# Designing a minibinder for a DUF982 protein

The target is a DUF982 domain-containing protein from Mesorhizobium.

Target sequence: MNDKMFPRPIRLKFAPERERVVRSAWEGLECLGDWPAGQGRQYRAALRSCRDALDGWTPAEKAMRAMIDAAREARILQ

Starting binder: SLERERALEEFQTSFIKVIALRYGVELSPEDQELIREIVRLAVNGEDVTGVLNKLDPEIKALVIRGLSSQKKRIKEIRNL

In silico complex, binder last:
């Protein structure tokens, strides 16, 4: 079981000169570990969904959707 | 090679970060160093069992699952 790949990559812009492409639940957790301030409801849901995807309980697509919602909440979604 | 050692260090750091997030509680410096060693052994194709057995069972289980999840990345670094 490899690194639960997202159906499509997500582009995050943490700063004008700092962009990340997130392709998997593993990479999602890497980004969530350095998440910007304002870690609200969608951040917590993304953390759960990425963990659950890596544990095999939920599809990677659900983790991708949760990451998108968290990125919108944090205003870093491209 | 320098490329390989840099990739290993980056992977060790990210691996520990993910394990900590899955564990839900801060990892001790000792556990972090054990995990660094386990990842190094795995990248080198060496037996990890002895070091794995030094970890608390909950952390050990997460590390085992992480190694399985990251097999492709481990092989890629091994071949640098």
């Amino acid at each position: 079981m490899n690194d639960k790949m997202f159906p499509r990559p997500i582009r995050l812009k943490f700063a004008p000169e700092r962009e990340r492409v997130v392709r998997s639940a593993w990479e999602g957790l890497e980004c969530l570990g350095d998440w910007p301030a304002g870690q609200g409801r969608q951040y917590r849901a993304a953390l759960r969904s990425c963990r659950d995807a890596l544990d095999g309980w939920t599809p990677a697509e659900k983790a991708m959707r949760a990451m998108i919602d968290a990125a919108r909440e944090a205003r870093i979604l491209q | 090679s320098l490329e390989r050692e840099r990739a290993l260090e980056e992977f060790q750091t990210s691996f520990i970060k993910v394990i900590a997030l899955r564990y839900g509680v801060e990892l001790s410096p000792e556990d972090q160093e054990l995990i660094r060693e386990i990842v190094r052994l795995a990248v080198n194709g060496e037996d990890v069992t002895g070091v794995l057995n030094k970890l608390d069972p909950e952390i050990k289980a997460l590390v085992i699952r992480g190694l399985s999840s990251q097999k492709k990345r481990i092989k890629e670094i091994r071949n640098l």

All structures and binding outcomes here are computed predictions, not laboratory measurements.

## Binder helices 1 and 4

Q: Binder Val18 rests against target Trp26 and Leu29, while binder Arg73 forms a salt bridge with target Glu30. What do p.Val18Gln and p.Arg73Trp do together?

A: They are expected to reduce affinity sharply, and the starting design remains the current lead. No reliable binding arrangement emerges. Burying a polar amide or losing the charge pair could each be responsible.

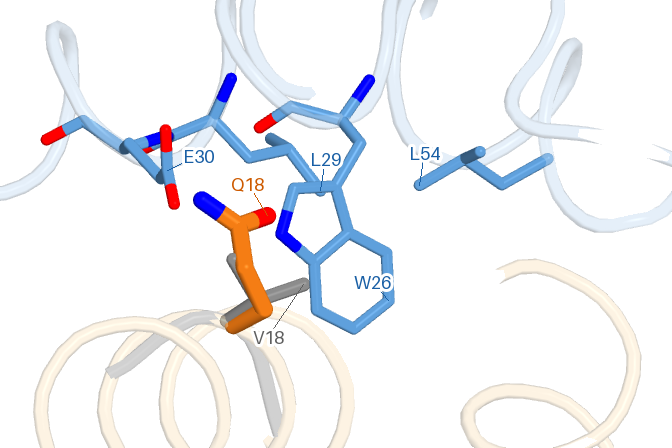
The p.Val18Gln change overlaid on the earlier pose, with the old side chain gray, the new one orange, and target Trp26, Leu29 and Glu30 blue. Throughout, dashed lines are the polar contacts of just the one model drawn; the discussion ignores those that don't recur across predictions.

Q: Binder Leu21 touches target Leu29, Gly33 and Leu47, and its backbone hydrogen-bonds to Arg51. Binder Gln70 meets target Trp26. How does p.Leu21Arg with p.Gln70Tyr fare?

A: A large reduction in affinity is expected, and the mutant cannot be placed with confidence. Arginine may suit the leucine-rich patch poorly, though the bulky tyrosine could also contribute.

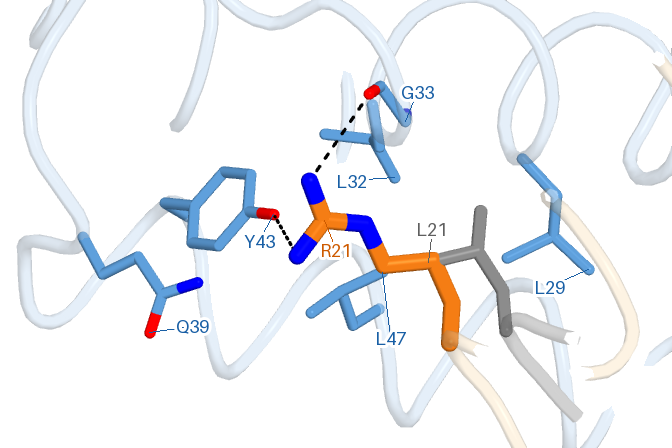
The p.Leu21Arg change beside target Leu29, Leu32 and Leu47.

Q: Binder Val18 and Leu21 both lean on target Leu29. What follows from p.Val18Ile with p.Leu21Val?

A: This pair is also expected to reduce affinity greatly, leaving the complex uncertain. Both side chains stay hydrophobic, which suggests that shape matters here too.

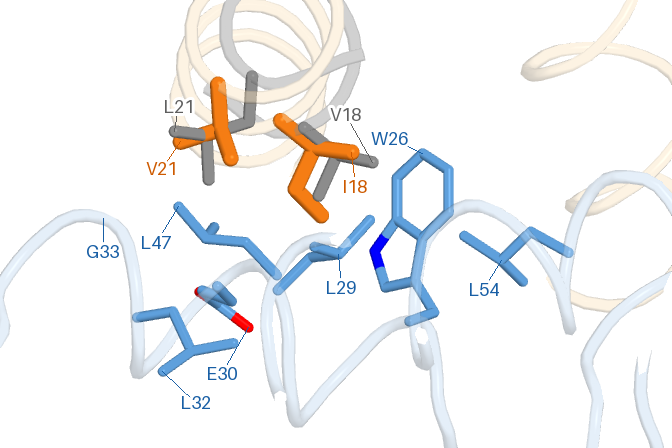
The p.Val18Ile and p.Leu21Val changes near target Trp26, Leu29 and Leu47.

Q: Binder Arg22 lies against target Leu29, Arg51 and Leu54 and forms a salt bridge with Asp55. What does p.Arg22Leu do?

A: It is expected to enhance affinity, and this mutant becomes the current lead. Leu22 keeps contact with target Leu29 and Arg51. Binder Leu21 gains target Leu32 but loses its backbone hydrogen bond. Placing a nonpolar group beside target Leu29, and removing a like charge near Arg51, may outweigh the lost salt bridge.

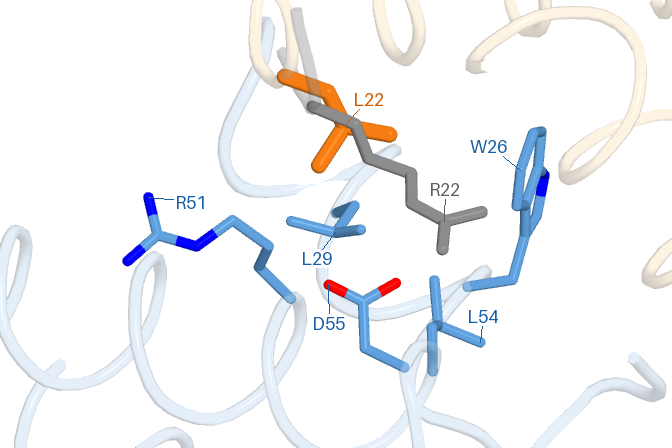
The p.Arg22Leu change with target Leu29, Arg51, Leu54 and Asp55.

## Helix 4 and the target's N-terminus

Q: Binder Gly66 grazes target Trp26. Binder Ser69 touches that ring and hydrogen-bonds to the backbone of target Met1 and Asp3. What happens with p.Gly66Ala and p.Ser69Ile?

A: Expected affinity is about unchanged, so neither is kept. Ala66 meets target Trp26, and Ile69 contacts Met1, Asp3 and Trp26. Losses may offset this packing: binder Ser68 no longer rests on target Met1, and binder Arg73 loses its salt bridge.

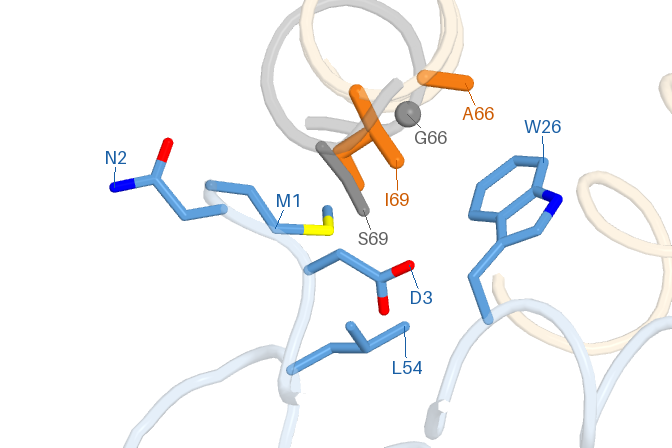
The p.Gly66Ala and p.Ser69Ile changes near target Met1, Asp3 and Trp26.

Q: Binder Leu21 sits among target Leu29, Leu32 and Leu47, while binder Ser69 holds the target's N-terminal backbone. What about p.Leu21Asn with p.Ser69Lys?

A: Together they are expected to reduce affinity severely, and no dependable complex is predicted. Asparagine probably matches the leucines poorly, but its effect cannot be separated from the lysine's.

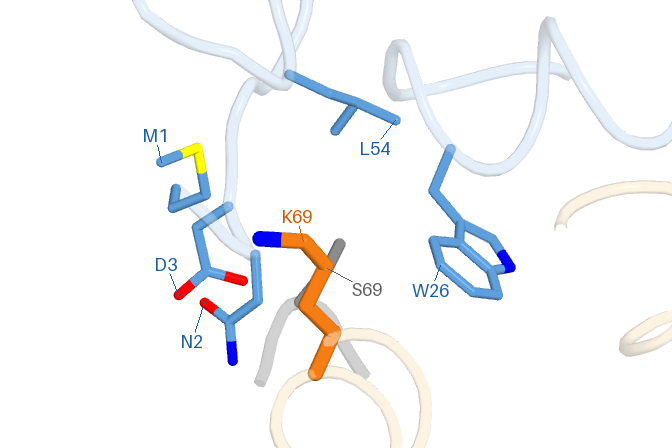
The p.Ser69Lys change beside target Met1, Asp3 and Trp26.

Q: Binder Ile64, in helix 4, makes no lasting contact with the target. What is the effect of p.Ile64Lys?

A: Predicted affinity stays much the same, and the current lead stands. Lys64 does not engage the target either, which may be why the charge is tolerated, although binder Ser68 loses its packing against target Met1.

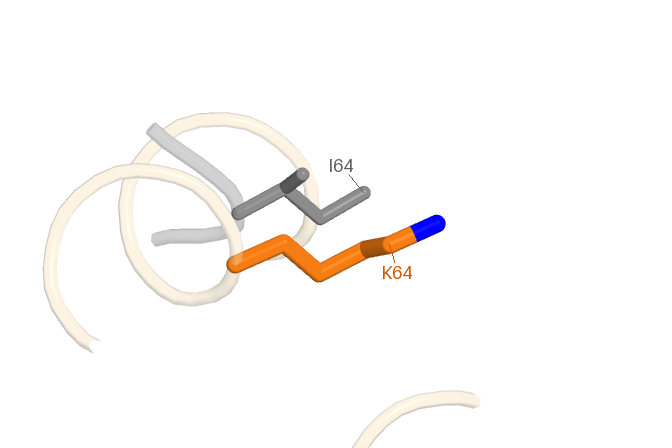
The p.Ile64Lys change, with no target residue close enough to show.

Q: Binder Glu33, in helix 2, has no regular target partner, whereas binder Ser69 meets target Met1, Asp3 and Trp26. How does p.Glu33Ala with p.Ser69Ile fare?

A: The pair is expected to enhance affinity greatly, and both changes enter the current lead. Ile69 fits against target Met1, Asn2, Asp3 and Trp26, while binder Ser14 and Ser68 lose hydrogen bonds to the target. Ala33 stays outside the interface. Isoleucine's larger nonpolar surface plausibly helps, but it brought no gain alongside p.Gly66Ala, so neither change can take sole credit.

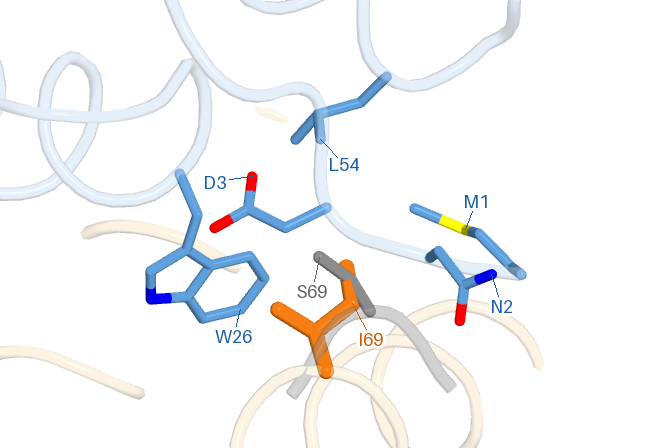
The p.Ser69Ile change with target Met1, Asn2, Asp3 and Trp26.

Q: Binder Ile69 now spans the target's N-terminus and Trp26, while binder loop residue Asp56 lacks a stable target contact. What do p.Asp56Ser and p.Ile69Thr do?

A: They are expected to reduce affinity. Thr69 retains target Asp3 and Trp26 but lets go of Met1 and Asn2, while the hydrogen bonds from binder Ser14 and Ser68 return. Lost packing is the likelier cause, though the loop change may contribute.

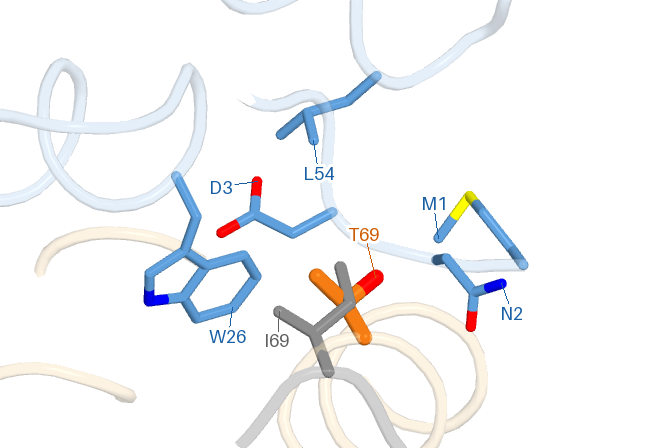
The p.Ile69Thr change near target Met1, Asn2, Asp3 and Trp26.

## The patch around target Leu47 and Trp26

Q: Binder Leu21 contacts target Leu29, Leu32 and Leu47. What comes of p.Leu21Phe?

A: Reduced affinity is expected. Phe21 keeps target Leu29 and Leu47 but trades Leu32 for Arg51, suggesting that a flat ring fits this patch less well.

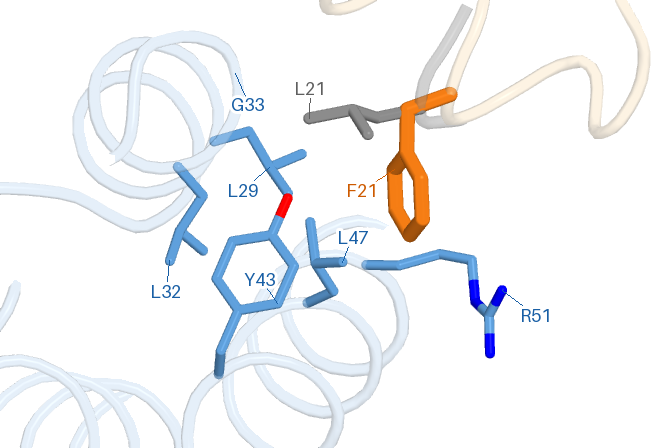
The p.Leu21Phe change among target Leu29, Leu32, Leu47 and Arg51.

Q: Binder Gly66 only brushes target Trp26. How does p.Gly66Trp fare?

A: It is expected to reduce affinity drastically. The mutant has no well-defined position on the target, possibly because the large ring finds no room and forces helix 4 away.

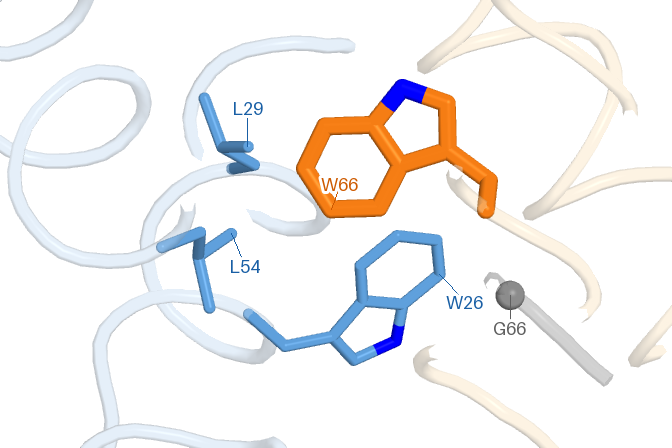
The p.Gly66Trp change beside target Trp26, Leu29 and Leu54.

Q: Back at binder Leu21, amid the target's leucines, what does p.Leu21Tyr do?

A: This change is expected to reduce affinity. Tyr21 touches target Leu29, Leu47 and Arg51, and hydrogen-bonds to Arg51 and the Leu47 backbone. Binder Lys17 and Gln70 gain hydrogen bonds too. These gains apparently fail to repay the lost contact with target Leu32 and the broken salt bridge from binder Lys17 to target Asp34.

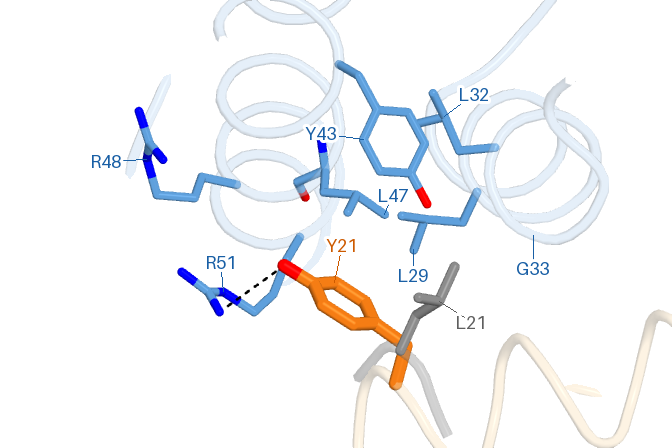
The p.Leu21Tyr change with target Leu29, Leu32, Leu47 and Arg51.

Q: And what if binder Leu21, against those same leucines, undergoes p.Leu21Val?

A: Little difference in affinity is expected, so leucine stays. Val21 touches only target Leu47, but new contacts from binder Ser14 and Lys17 to target Glu30 may compensate. This casts suspicion on p.Val18Ile in the earlier pair, although that mutant had a different background.

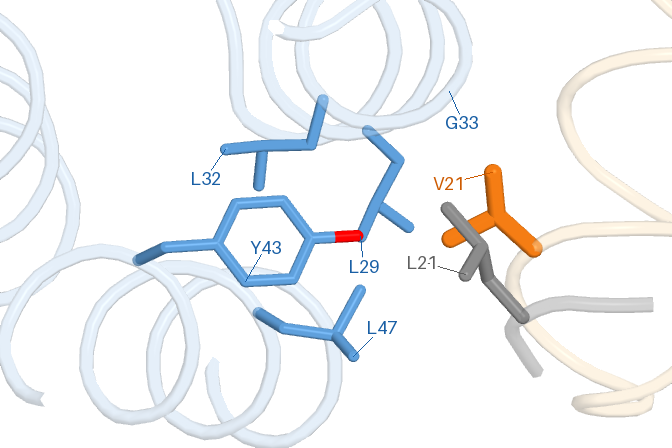
The p.Leu21Val change near target Leu29, Leu32 and Leu47.

Q: Binder Phe15, in helix 1, rests on target Trp26. What follows from p.Phe15Trp?

A: The expected result is reduced affinity. Trp15 still meets target Trp26, and binder Ser14 and Ser68 gain hydrogen bonds, so the contacts do not explain the decline.

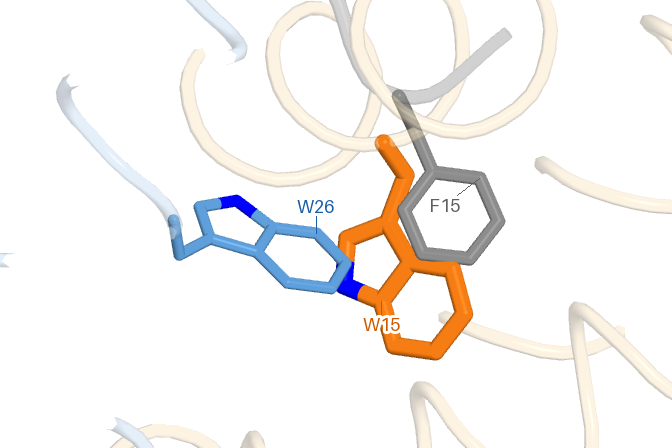
The p.Phe15Trp change beside target Trp26.

Q: Binder Leu22 lies against target Leu29 and Arg51, while binder Ser68 skims target Met1. What about p.Leu22Ala with p.Ser68Gly?

A: These changes are expected to reduce affinity steeply. Ala22 scarcely reaches leucine's former partners, and Gly68 just grazes target Asn2. Lost packing is a likely cause, though glycine may also loosen helix 4.

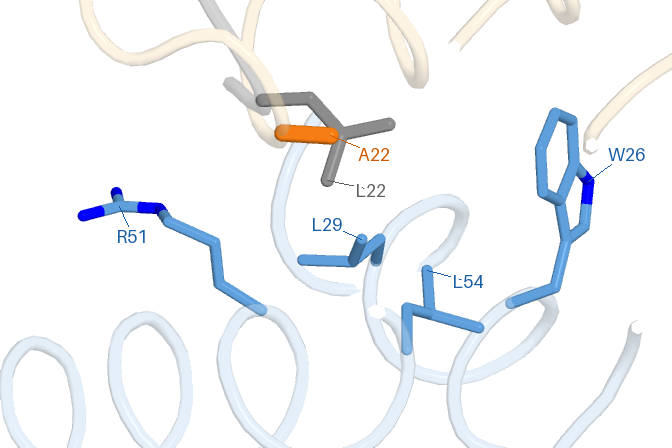
The p.Leu22Ala change near target Leu29 and Arg51.

Q: Binder Ile19 and Gly66 each make glancing contact with target Trp26. What do p.Ile19Lys and p.Gly66Glu do?

A: Greatly reduced affinity is expected, with no trustworthy binding geometry. Either new charge may be poorly accommodated beside the aromatic ring, and glutamate may also crowd it.

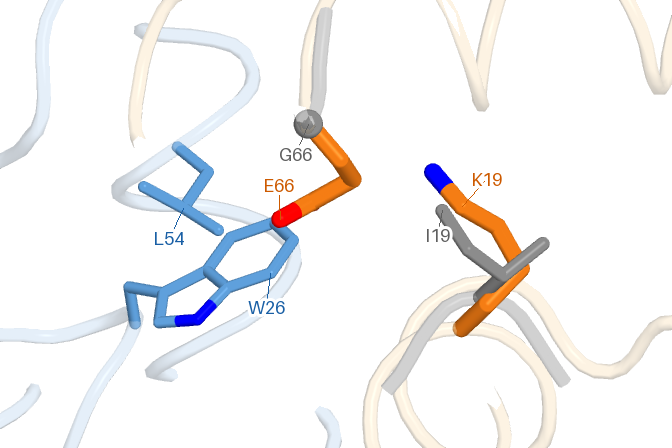
The p.Ile19Lys and p.Gly66Glu changes overlaid on the earlier pose, with target Trp26 and Leu54.

## The whole interface

The best design carries p.Arg22Leu, p.Glu33Ala and p.Ser69Ile. Together they are expected to enhance affinity greatly over the start, and the interface is predicted with confidence.

Final binder: SLERERALEEFQTSFIKVIALLYGVELSPEDQALIREIVRLAVNGEDVTGVLNKLDPEIKALVIRGLSIQKKRIKEIRNL

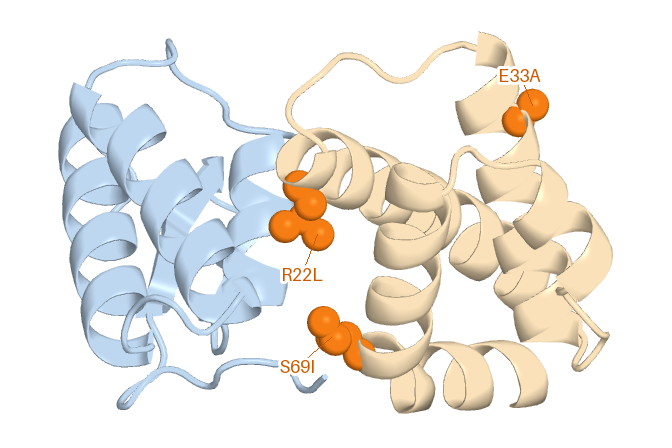
The final complex, with the target pale blue, the binder pale orange and the changed side chains as orange spheres.

The predictions favor a closely fitted, mostly hydrophobic interface. Binder Phe15, Val18, Ile69 and Gln70 gather around target Trp26, with Ile69 also covering the target's N-terminus. Binder position 21 favors an aliphatic side chain, leucine or valine, against target Leu47. Position 22 favors leucine over arginine beside target Leu29 and Arg51. Positive charges at binder Lys17 and Arg65 pair with target Asp34 and Asp55, though no mutant tests them directly.

The predictions argue against aromatic rings at binder position 21 and tryptophan at 15 or 66. Less certainly, since the evidence comes from paired changes, they discourage replacing Val18, shrinking Leu22, or putting polar or charged side chains at 19, 21, 66 or 69. Extra hydrogen bonds alone do not reliably enhance predicted affinity against this target.